# Nanobody replacements at the strand and helix face of a Nocardioides anti-sigma factor antagonist

A glycine set among bulkier helix residues marks this site on the target, an anti-sigma factor antagonist from Nocardioides. All structures and outcomes here are computational predictions, untested by experiment.

Target sequence: MQTTRTFTMAVSGDLDLEGALRLREAVCRQLAPDVAADVTMDLTDVRFIDCSGVGALLWTRRRVRDSGGTLVLSGGNRSVTRLLHPLGLSAVLSETRRLA

Starting nanobody: QVQLVESGGGSVQAGGSLRLSCAASGSISSFQAMGWFRQAPGKEREGVAALNVRTGRAYYANSVKGRFTVSLDNAKNTVYLQMNSLKPEDTALYYCAAPRDAFVISTGIWDYVYWGQGTQVTVSA

Modelled complex:
């Protein structure tokens, strides 16, 4: 029986067509499908996401759930968070902060 | 060929502090990301921290959050792990590591391909 591991995956670029492919490749390298992992995916440095990127995140969530773990998203700007919220991916707030 | 060398390990009493260093044979900036890992006797190697070298943003395991800090000194070509409020549970062999690719930066072990040989940290009660 495998114990569940907890770790962070931070995306450091845009989640467009190319970024989505790179995310899928990184997930395959970093997440064994038969090892349960609780993953926080940090989107703080993602400035843009489109349908390809959303697809890669949904695919990642399925892969993590199929392994017995959970995926939580963290960070992301307002446009990213707004896009992801109706898809049940949001457990994380990225708020516009007032800079004083 | 890239080599990573850790230093700064040692023995300290609980509540104490240590600073680990990770030096690279090539430029640290060429790695785009670095990670710190640890392995206690009889346990699996686990992620402690990760650093985006370009942005300076760091990510920490929950067990060390608030106590450990990663920093980078480009002039000295060195990444540091400042460990404060040390506990006996922090006793382990500590490694720095670098991934082949930094598009996804992780505290998980699987994408890290360049490893140092480790430096021992021992925290006595």
């Amino acid at each position: 029986m495998q114990t569940t591991r907890t770790f962070t995956m931070a995306v450091s670029g845009d989640l467009d067509l190319e970024g989505a492919l790179r995310l899928r490749e990184a997930v395959c390298r970093q997440l064994a499908p038969d090892v349960a992992a609780d993953v926080t995916m940090d989107l703080t440095d993602v400035r843009f996401i489109d349908c390809s990127g959303v697809g890669a995140l949904l695919w990642t969530r399925r892969r993590v759930r199929d392994s017995g773990g959970t995926l939580v998203l963290s960070g992301g700007n307002r446009s990213v968070t707004r896009l992801l919220h109706p898809l049940g991916l949001s457990a994380v707030l990225s708020e516009t902060r007032r800079l004083a | 060929q890239v080599q990573l060398v850790e230093s700064g390990g040692g023995s300290v009493q609980a509540g104490g502090s240590l600073r680990l260093s990770c030096a690279a044979s090539g430029s640290i900036s060429s790695f785009q990301a670095m990670g710190w890992f640890r392995q206690a006797p009889g346990k699996e190697r686990e992620g402690v921290a990760a650093l985006n070298v370009r942005t300076g943003r760091a990510y920490y395991a929950n067990s060390v959050k608030g106590r450990f800090t990663v920093s980078l000194d480009n002039a000295k070509n060195t990444v540091y792990l400042q460990m404060n409020s040390l506990k006996p549970e922090d006793t382990a062999l500590y490694y720095c590591a670098a991934p082949r690719d930094a598009f996804v930066i992780s505290t998980g072990i699987w994408d890290y391909v360049y490893w140092g040989q480790g430096t021992q940290v021992t925290v006595s009660a």

Numbering is sequential along each chain, without an antibody scheme. The nanobody's CDR3 runs along the target strand from Thr8 to Val11 and reaches the helix bearing that glycine, Gly19. CDR2 lies near target Asp42 to Asp45. Each mutant is built on and compared with the incumbent, the best design so far. Replacements are always in the binder.

## 1. p.Phe103Val and p.Gly108Ser

In CDR3, Phe103 rests against target Val11, Gly13, Leu15, Gly19, Arg22 and Leu23 and hydrogen-bonds through its backbone to Ser12. Gly108 only grazes target Phe7.

Predicted affinity is far lower, and no reliable complex emerges. Valine is probably too short to replace the ring, though serine could also disturb the loop.

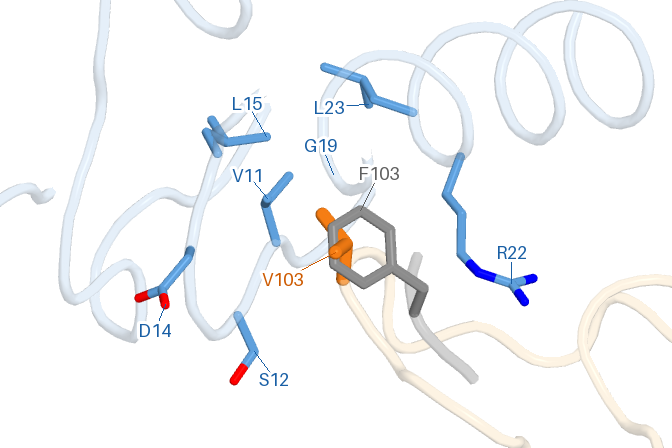
The p.Phe103Val replacement near target Val11, Leu15, Gly19 and Arg22, with the old side chain gray, the new one orange and target residues blue. In every panel, a dashed line is a polar contact in that particular model; the text goes by what most predictions agree on, which may be fewer bonds.

## 2. p.Ile105Trp and p.Thr107Ile

Both old residues pair with the target strand, backbone to backbone: Ile105 with Ala10, and Thr107 with Thr8. Thr107 makes a further hydrogen bond to that backbone.

The mutant has lower predicted affinity. Trp105 keeps the pairing and leans on target Ala10, but Ile107 has no lasting contact. Framework Glu44 loses its salt bridge to target Arg5, while binder Arg57 and Tyr59 gain polar contacts with target Asp42. Loosened strand pairing is a plausible cause, attributable to either replacement.

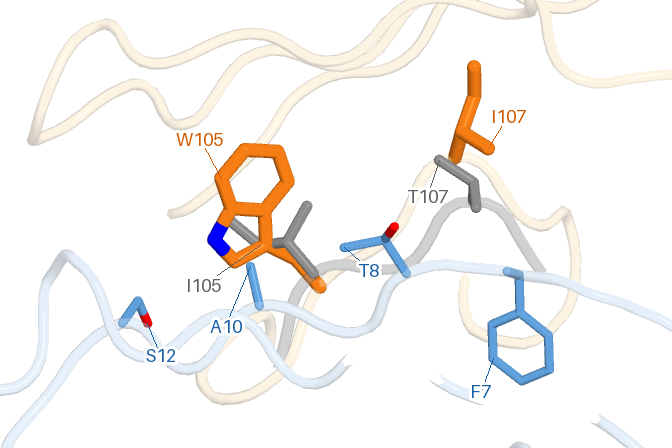
The p.Ile105Trp and p.Thr107Ile replacements beside target Phe7, Thr8, Ala10 and Ser12.

## 3. p.Phe103Tyr and p.Ile105Val

Phe103 sits between the target's strand and helix, and Ile105 holds the backbone of target Ala10.

Predicted affinity is higher, and this mutant becomes the incumbent. Tyr103 gives up packing on target Leu15 and Leu23 but hydrogen-bonds to the backbones of Asp14 and Gly19. Val105 keeps the pairing. Binder Asn52 and Gly108 gain hydrogen bonds to target Ser12 and Gln30, respectively, while Ser106 loses its bond to Gln30. The new hydroxyl or the smaller strand-favoring valine could be responsible.

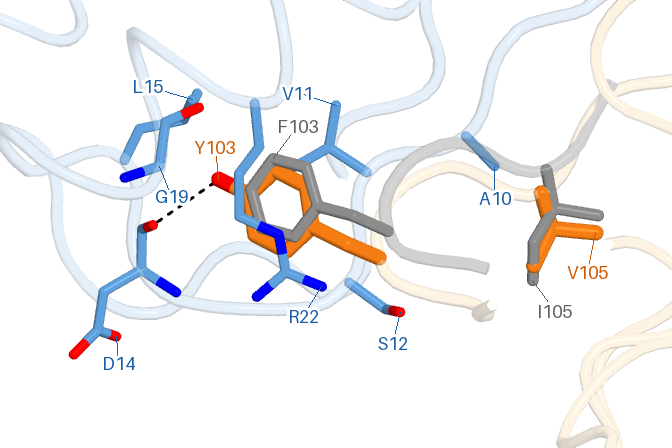
The p.Phe103Tyr and p.Ile105Val replacements with target Ala10, Ser12, Asp14 and Gly19.

## 4. p.Asn52Ala and p.Gly108Thr

Asn52, in CDR2, hydrogen-bonds to target Ser12, and the Gly108 backbone to target Gln30.

The pair gives much lower predicted affinity. Ala52 loses contact. Thr108 touches target Phe7 and bonds to Gln30, but binder residues 106 and 107 each lose a hydrogen bond to the target's Thr8 backbone. The missing amide and a displaced CDR3 may both contribute.

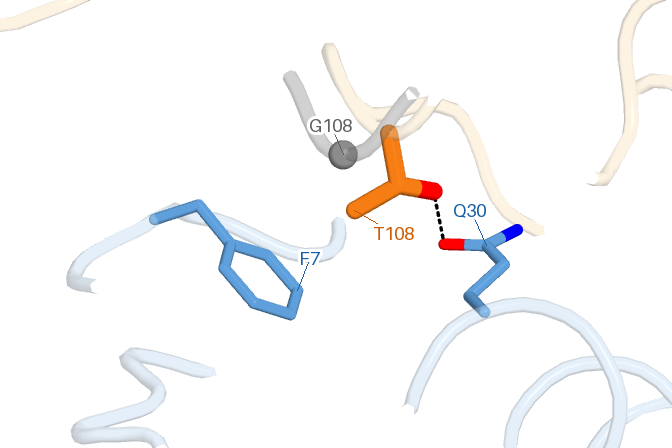
The p.Gly108Thr replacement beside target Phe7 and Gln30.

## 5. p.Tyr103Leu and p.Ser106Gly

Tyr103 lies against target Val11, Gly19 and Arg22, while Ser106 hydrogen-bonds to the backbone of target Thr8.

Predicted affinity falls sharply, with no dependable pose. Leucine may fit poorly where a flat ring lay, and glycine removes a hydroxyl while making the loop more flexible.

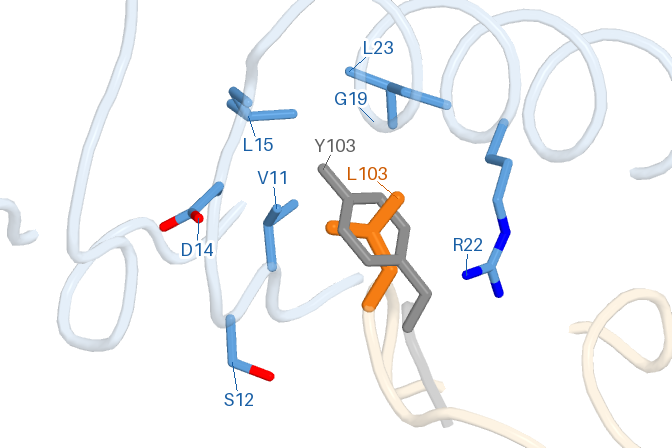
The p.Tyr103Leu replacement among target Val11, Leu15, Gly19 and Arg22.

## 6. p.Asn52Leu

This mutant changes only Asn52, the CDR2 partner of target Ser12.

Its predicted affinity is far lower, and its placement is uncertain. Leucine is similar in size but has no side-chain hydrogen-bonding group, which suggests that this spot needs the polar amide.

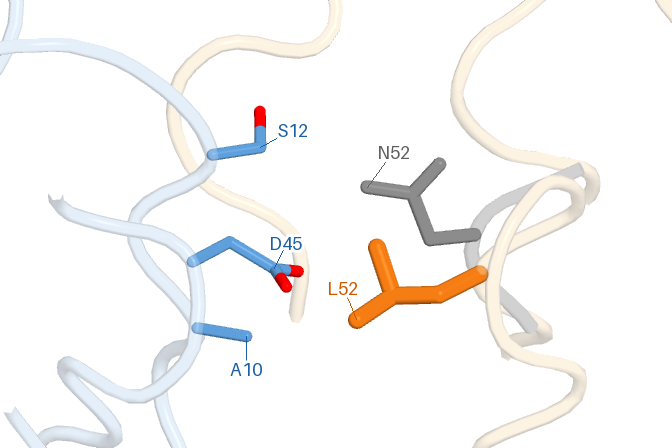
The p.Asn52Leu replacement near target Ala10, Ser12 and Asp45.

## 7. p.Arg57Gly

Arg57, in CDR2, lies on target Thr44 and forms a salt bridge with Asp45.

Predicted affinity drops steeply. Gly57 makes no persistent contact, and no other interface change stands out. The long, positive side chain probably anchors CDR2 on this acidic loop, although glycine's flexibility may add to the loss.

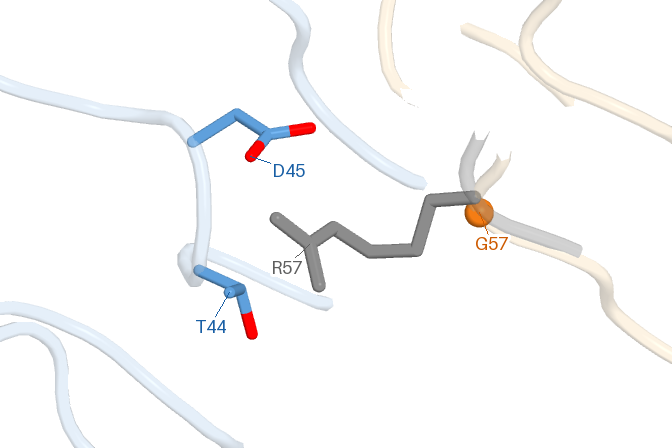
The p.Arg57Gly replacement opposite target Thr44 and Asp45.

## 8. p.Asn52Asp and p.Thr107Ser

Asn52 bonds to target Ser12, and Thr107 to the backbone of target Thr8.

Although both changes look conservative, predicted affinity is much lower and no trustworthy pose is found. Aspartate would lose the amide's donor group and bring negative charge near target Asp45. Serine lacks the branching that favors an extended strand. Either could explain the result.

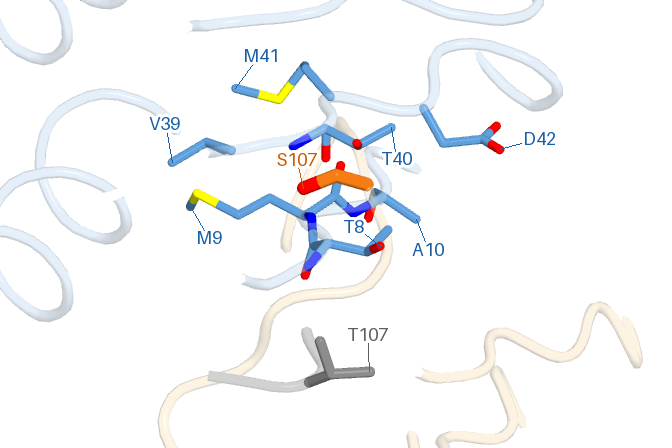
The p.Thr107Ser replacement, with the mutant laid onto the earlier design's pose, near target Thr8, Met9 and Ala10.

## 9. p.Ser106Thr

Ser106, in the paired stretch of CDR3, hydrogen-bonds to the target's Thr8 backbone.

The result is higher predicted affinity and a new incumbent. Thr106 keeps the bond and adds packing against target Met9. Binder Val104 now touches target Leu23, and the Trp110 backbone bonds to target Gln30. The extra methyl probably fills a small space and steadies the strand without sacrificing the hydroxyl.

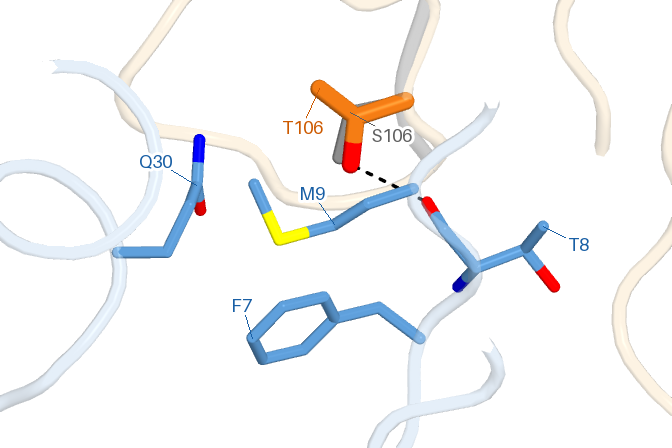
The p.Ser106Thr replacement beside target Phe7, Thr8, Met9 and Gln30.

## 10. p.Trp110Asn

Trp110, late in CDR3, rests on target Gln30 and bonds to it through the backbone.

Predicted affinity is essentially unchanged, so the incumbent stays. Asn110 touches target Arg29 and Gln30 and bonds to the Arg29 backbone, while binder Val104 loses target Leu23. A small amide apparently serves as well as a large ring at this polar end of the helix.

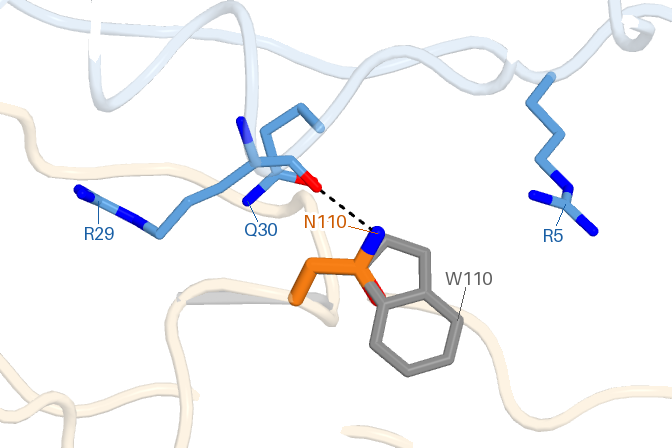
The p.Trp110Asn replacement near target Arg5, Arg29 and Gln30.

## 11. p.Gly56Arg and p.Tyr103Phe

Gly56, in CDR2, has no regular target partner. Tyr103 packs around target Gly19 and bonds to the Asp14 backbone.

With predicted affinity higher, both replacements pass into the incumbent. Arg56 packs on target Leu99 and pairs with its backbone, while binder Thr55 and Ala58 gain contacts with target Asp45 and Thr96, respectively. Phe103 trades its bond to target Asp14 for packing on Asp14 and Leu15. A broader CDR2 contact with the target's C-terminal tail may explain the gain, though this pair alone cannot establish that.

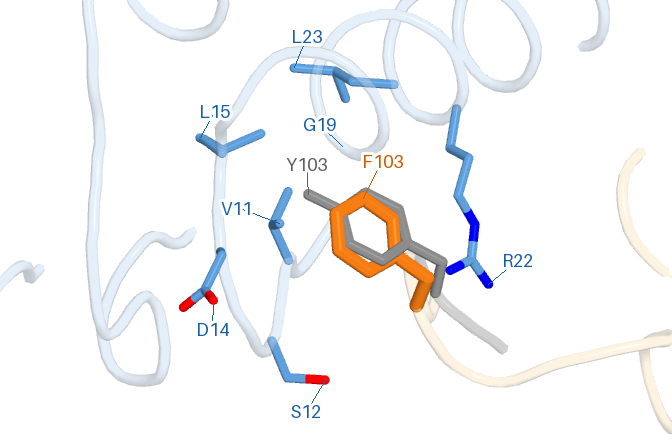
The p.Tyr103Phe replacement among target Val11, Asp14, Leu15, Gly19 and Arg22.

## 12. p.Tyr59Asn and p.Trp110Thr

Tyr59, in CDR2, spans target Thr8, Ala10, Asp42 and Thr96. Trp110 lies on target Arg29 and Gln30.

Here predicted affinity is lower. Asn59 reaches only target Thr8, and binder Ala58 loses its bond to target Thr96. Thr110 hydrogen-bonds to both former partners. Since position 110 tolerated asparagine, losing the broad tyrosine ring is the likelier cause, though it is not tested alone.

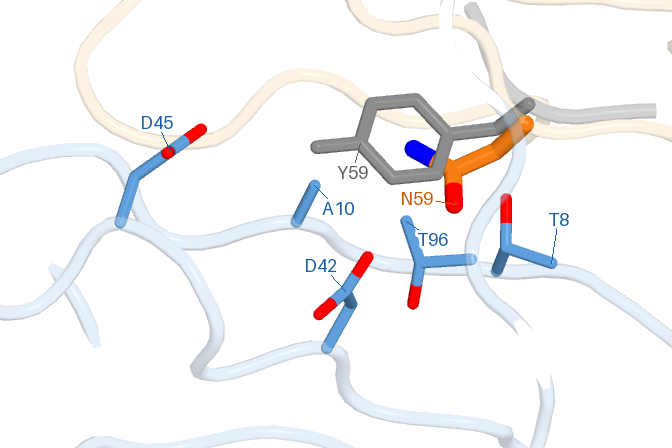
The p.Tyr59Asn replacement facing target Thr8, Ala10, Asp42 and Thr96.

## 13. p.Val105Thr

Val105 meets target Ala10 through a backbone hydrogen bond.

Predicted affinity holds level, and the incumbent is retained. Thr105 preserves the bond, although binder Phe103 loses packing on target Asp14 and Leu15. Threonine has valine's branched shape, which seems to matter more here than polarity.

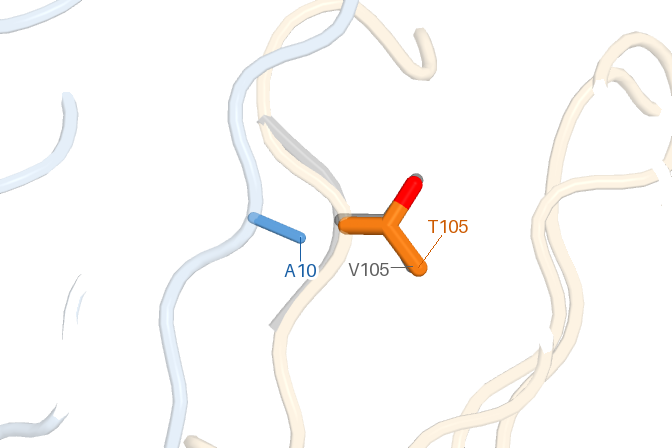
The p.Val105Thr replacement next to target Ala10.

## 14. p.Phe103Tyr

Phe103 contacts target Val11, Ser12, Asp14, Leu15, Gly19 and Arg22, now with Arg56 present in the binder.

There is no appreciable change in predicted affinity, and phenylalanine stays. Tyr103 bonds to the target's Asp14 backbone but no longer packs on Asp14 or Leu15. The two rings appear interchangeable, which points to p.Gly56Arg as the source of the gain in mutant 11.

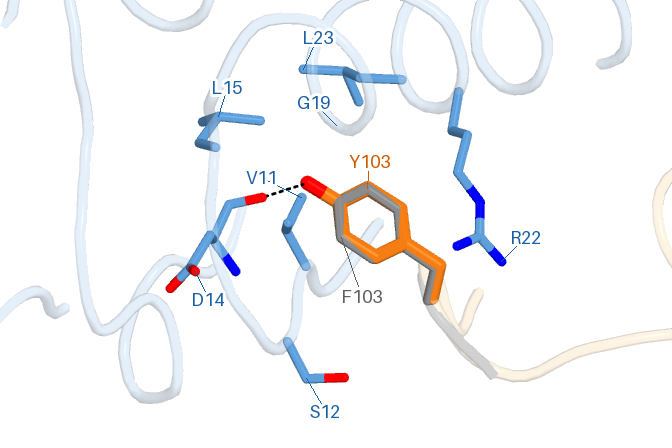
The p.Phe103Tyr replacement among target Ser12, Asp14, Leu15 and Gly19.

## 15. p.Leu51Gly and p.Asp101Ala

Leu51, in CDR2, packs against target Leu99. Asp101, in CDR3, forms a salt bridge with target Arg22.

Predicted affinity comes out far lower. Ala101 loses contact, and Gly51 only brushes target Leu99. The tail contacts rearrange: binder Arg56 and Arg57 lose packing there, while Ala58 and Tyr60 meet target Arg97. The lost charge pair and a less well supported CDR2 are both plausible causes.

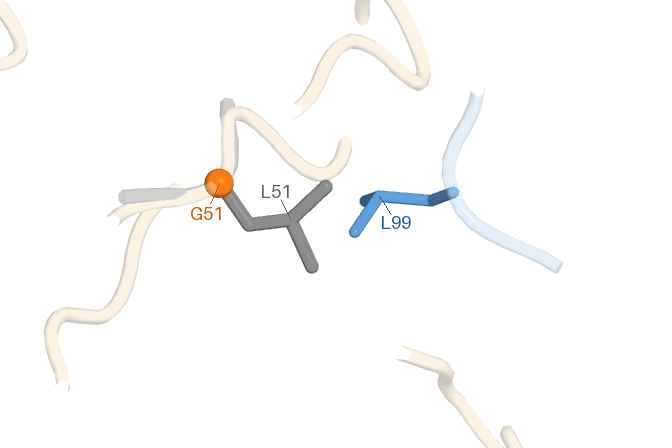
The p.Leu51Gly replacement beside target Leu99.

## 16. p.Arg54Ser and p.Ala102Ile

Arg54, in CDR2, hydrogen-bonds to target Ser12 but lies near the like-charged Arg47. Ala102, in CDR3, bonds to the same serine through its backbone.

The mutant's predicted affinity is lower. Ser54 loses contact, Ile102 scarcely reaches target Ser12, and binder Asn52 loses its bond there too. Any relief of charge repulsion seems outweighed by the loss of this hydrogen-bond network, whether from shortening one residue or enlarging the other.

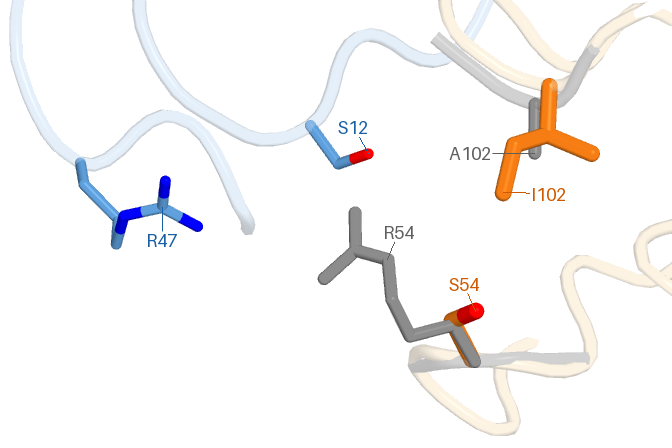
The p.Arg54Ser and p.Ala102Ile replacements near target Ser12 and Arg47.

## 17. p.Arg54Pro and p.Thr106Val

Arg54 bonds to target Ser12. Thr106 bonds to the target's Thr8 backbone and touches Met9.

A large fall in predicted affinity follows, with no convincing complex. Proline may distort CDR2, and valine keeps threonine's shape but lacks its hydroxyl. Their effects cannot be separated.

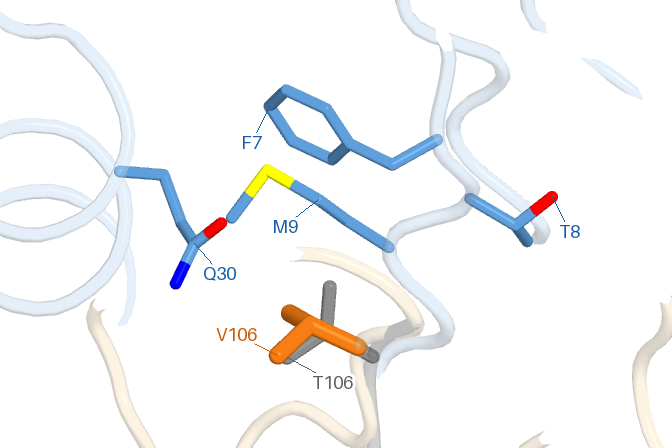
The p.Thr106Val replacement beside target Phe7, Thr8, Met9 and Gln30.

## The best design and what the target favors

Mutant 11 is the best overall, with a confidently modelled interface and far higher predicted affinity than the start. It carries p.Gly56Arg, p.Ile105Val and p.Ser106Thr, with position 103 back at phenylalanine.

Final nanobody: QVQLVESGGGSVQAGGSLRLSCAASGSISSFQAMGWFRQAPGKEREGVAALNVRTRRAYYANSVKGRFTVSLDNAKNTVYLQMNSLKPEDTALYYCAAPRDAFVVTTGIWDYVYWGQGTQVTVSA

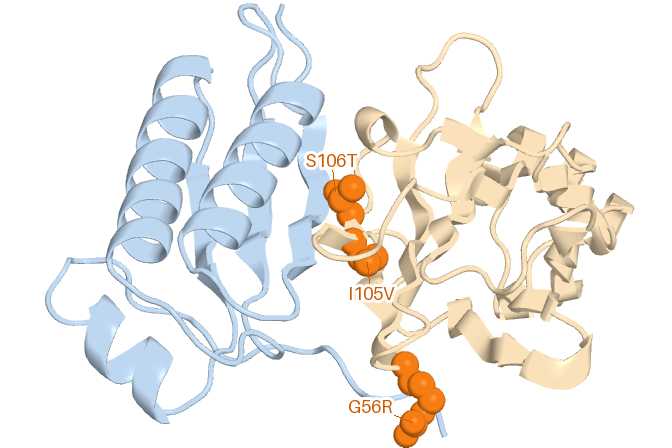
The whole final complex, with the target pale blue, the binder pale orange and side chains that differ from the start as orange spheres.

The predictions favor a CDR3 that pairs with the target backbone at Thr8, Ala10 and Ser12. On the binder, that means phenylalanine or tyrosine at 103 beside target Gly19, valine or threonine at 105, and threonine at 106 and 107. Position 110 accepts tryptophan or asparagine.

In CDR2, they favor Asn52 at target Ser12, Arg57 at target Asp45 and Arg56 along the target's tail. Binder Leu51, Arg54, Tyr59, Asp101, Ala102 and Gly108 are worth keeping, although each is changed only in pairs.

The clearest things to avoid are leucine in place of the amide at 52 and removal of the arginine side chain at 57. Paired replacements also argue against aliphatic residues at 103, loss of the hydroxyl at 106, and changes that pull CDR3 off the target strand.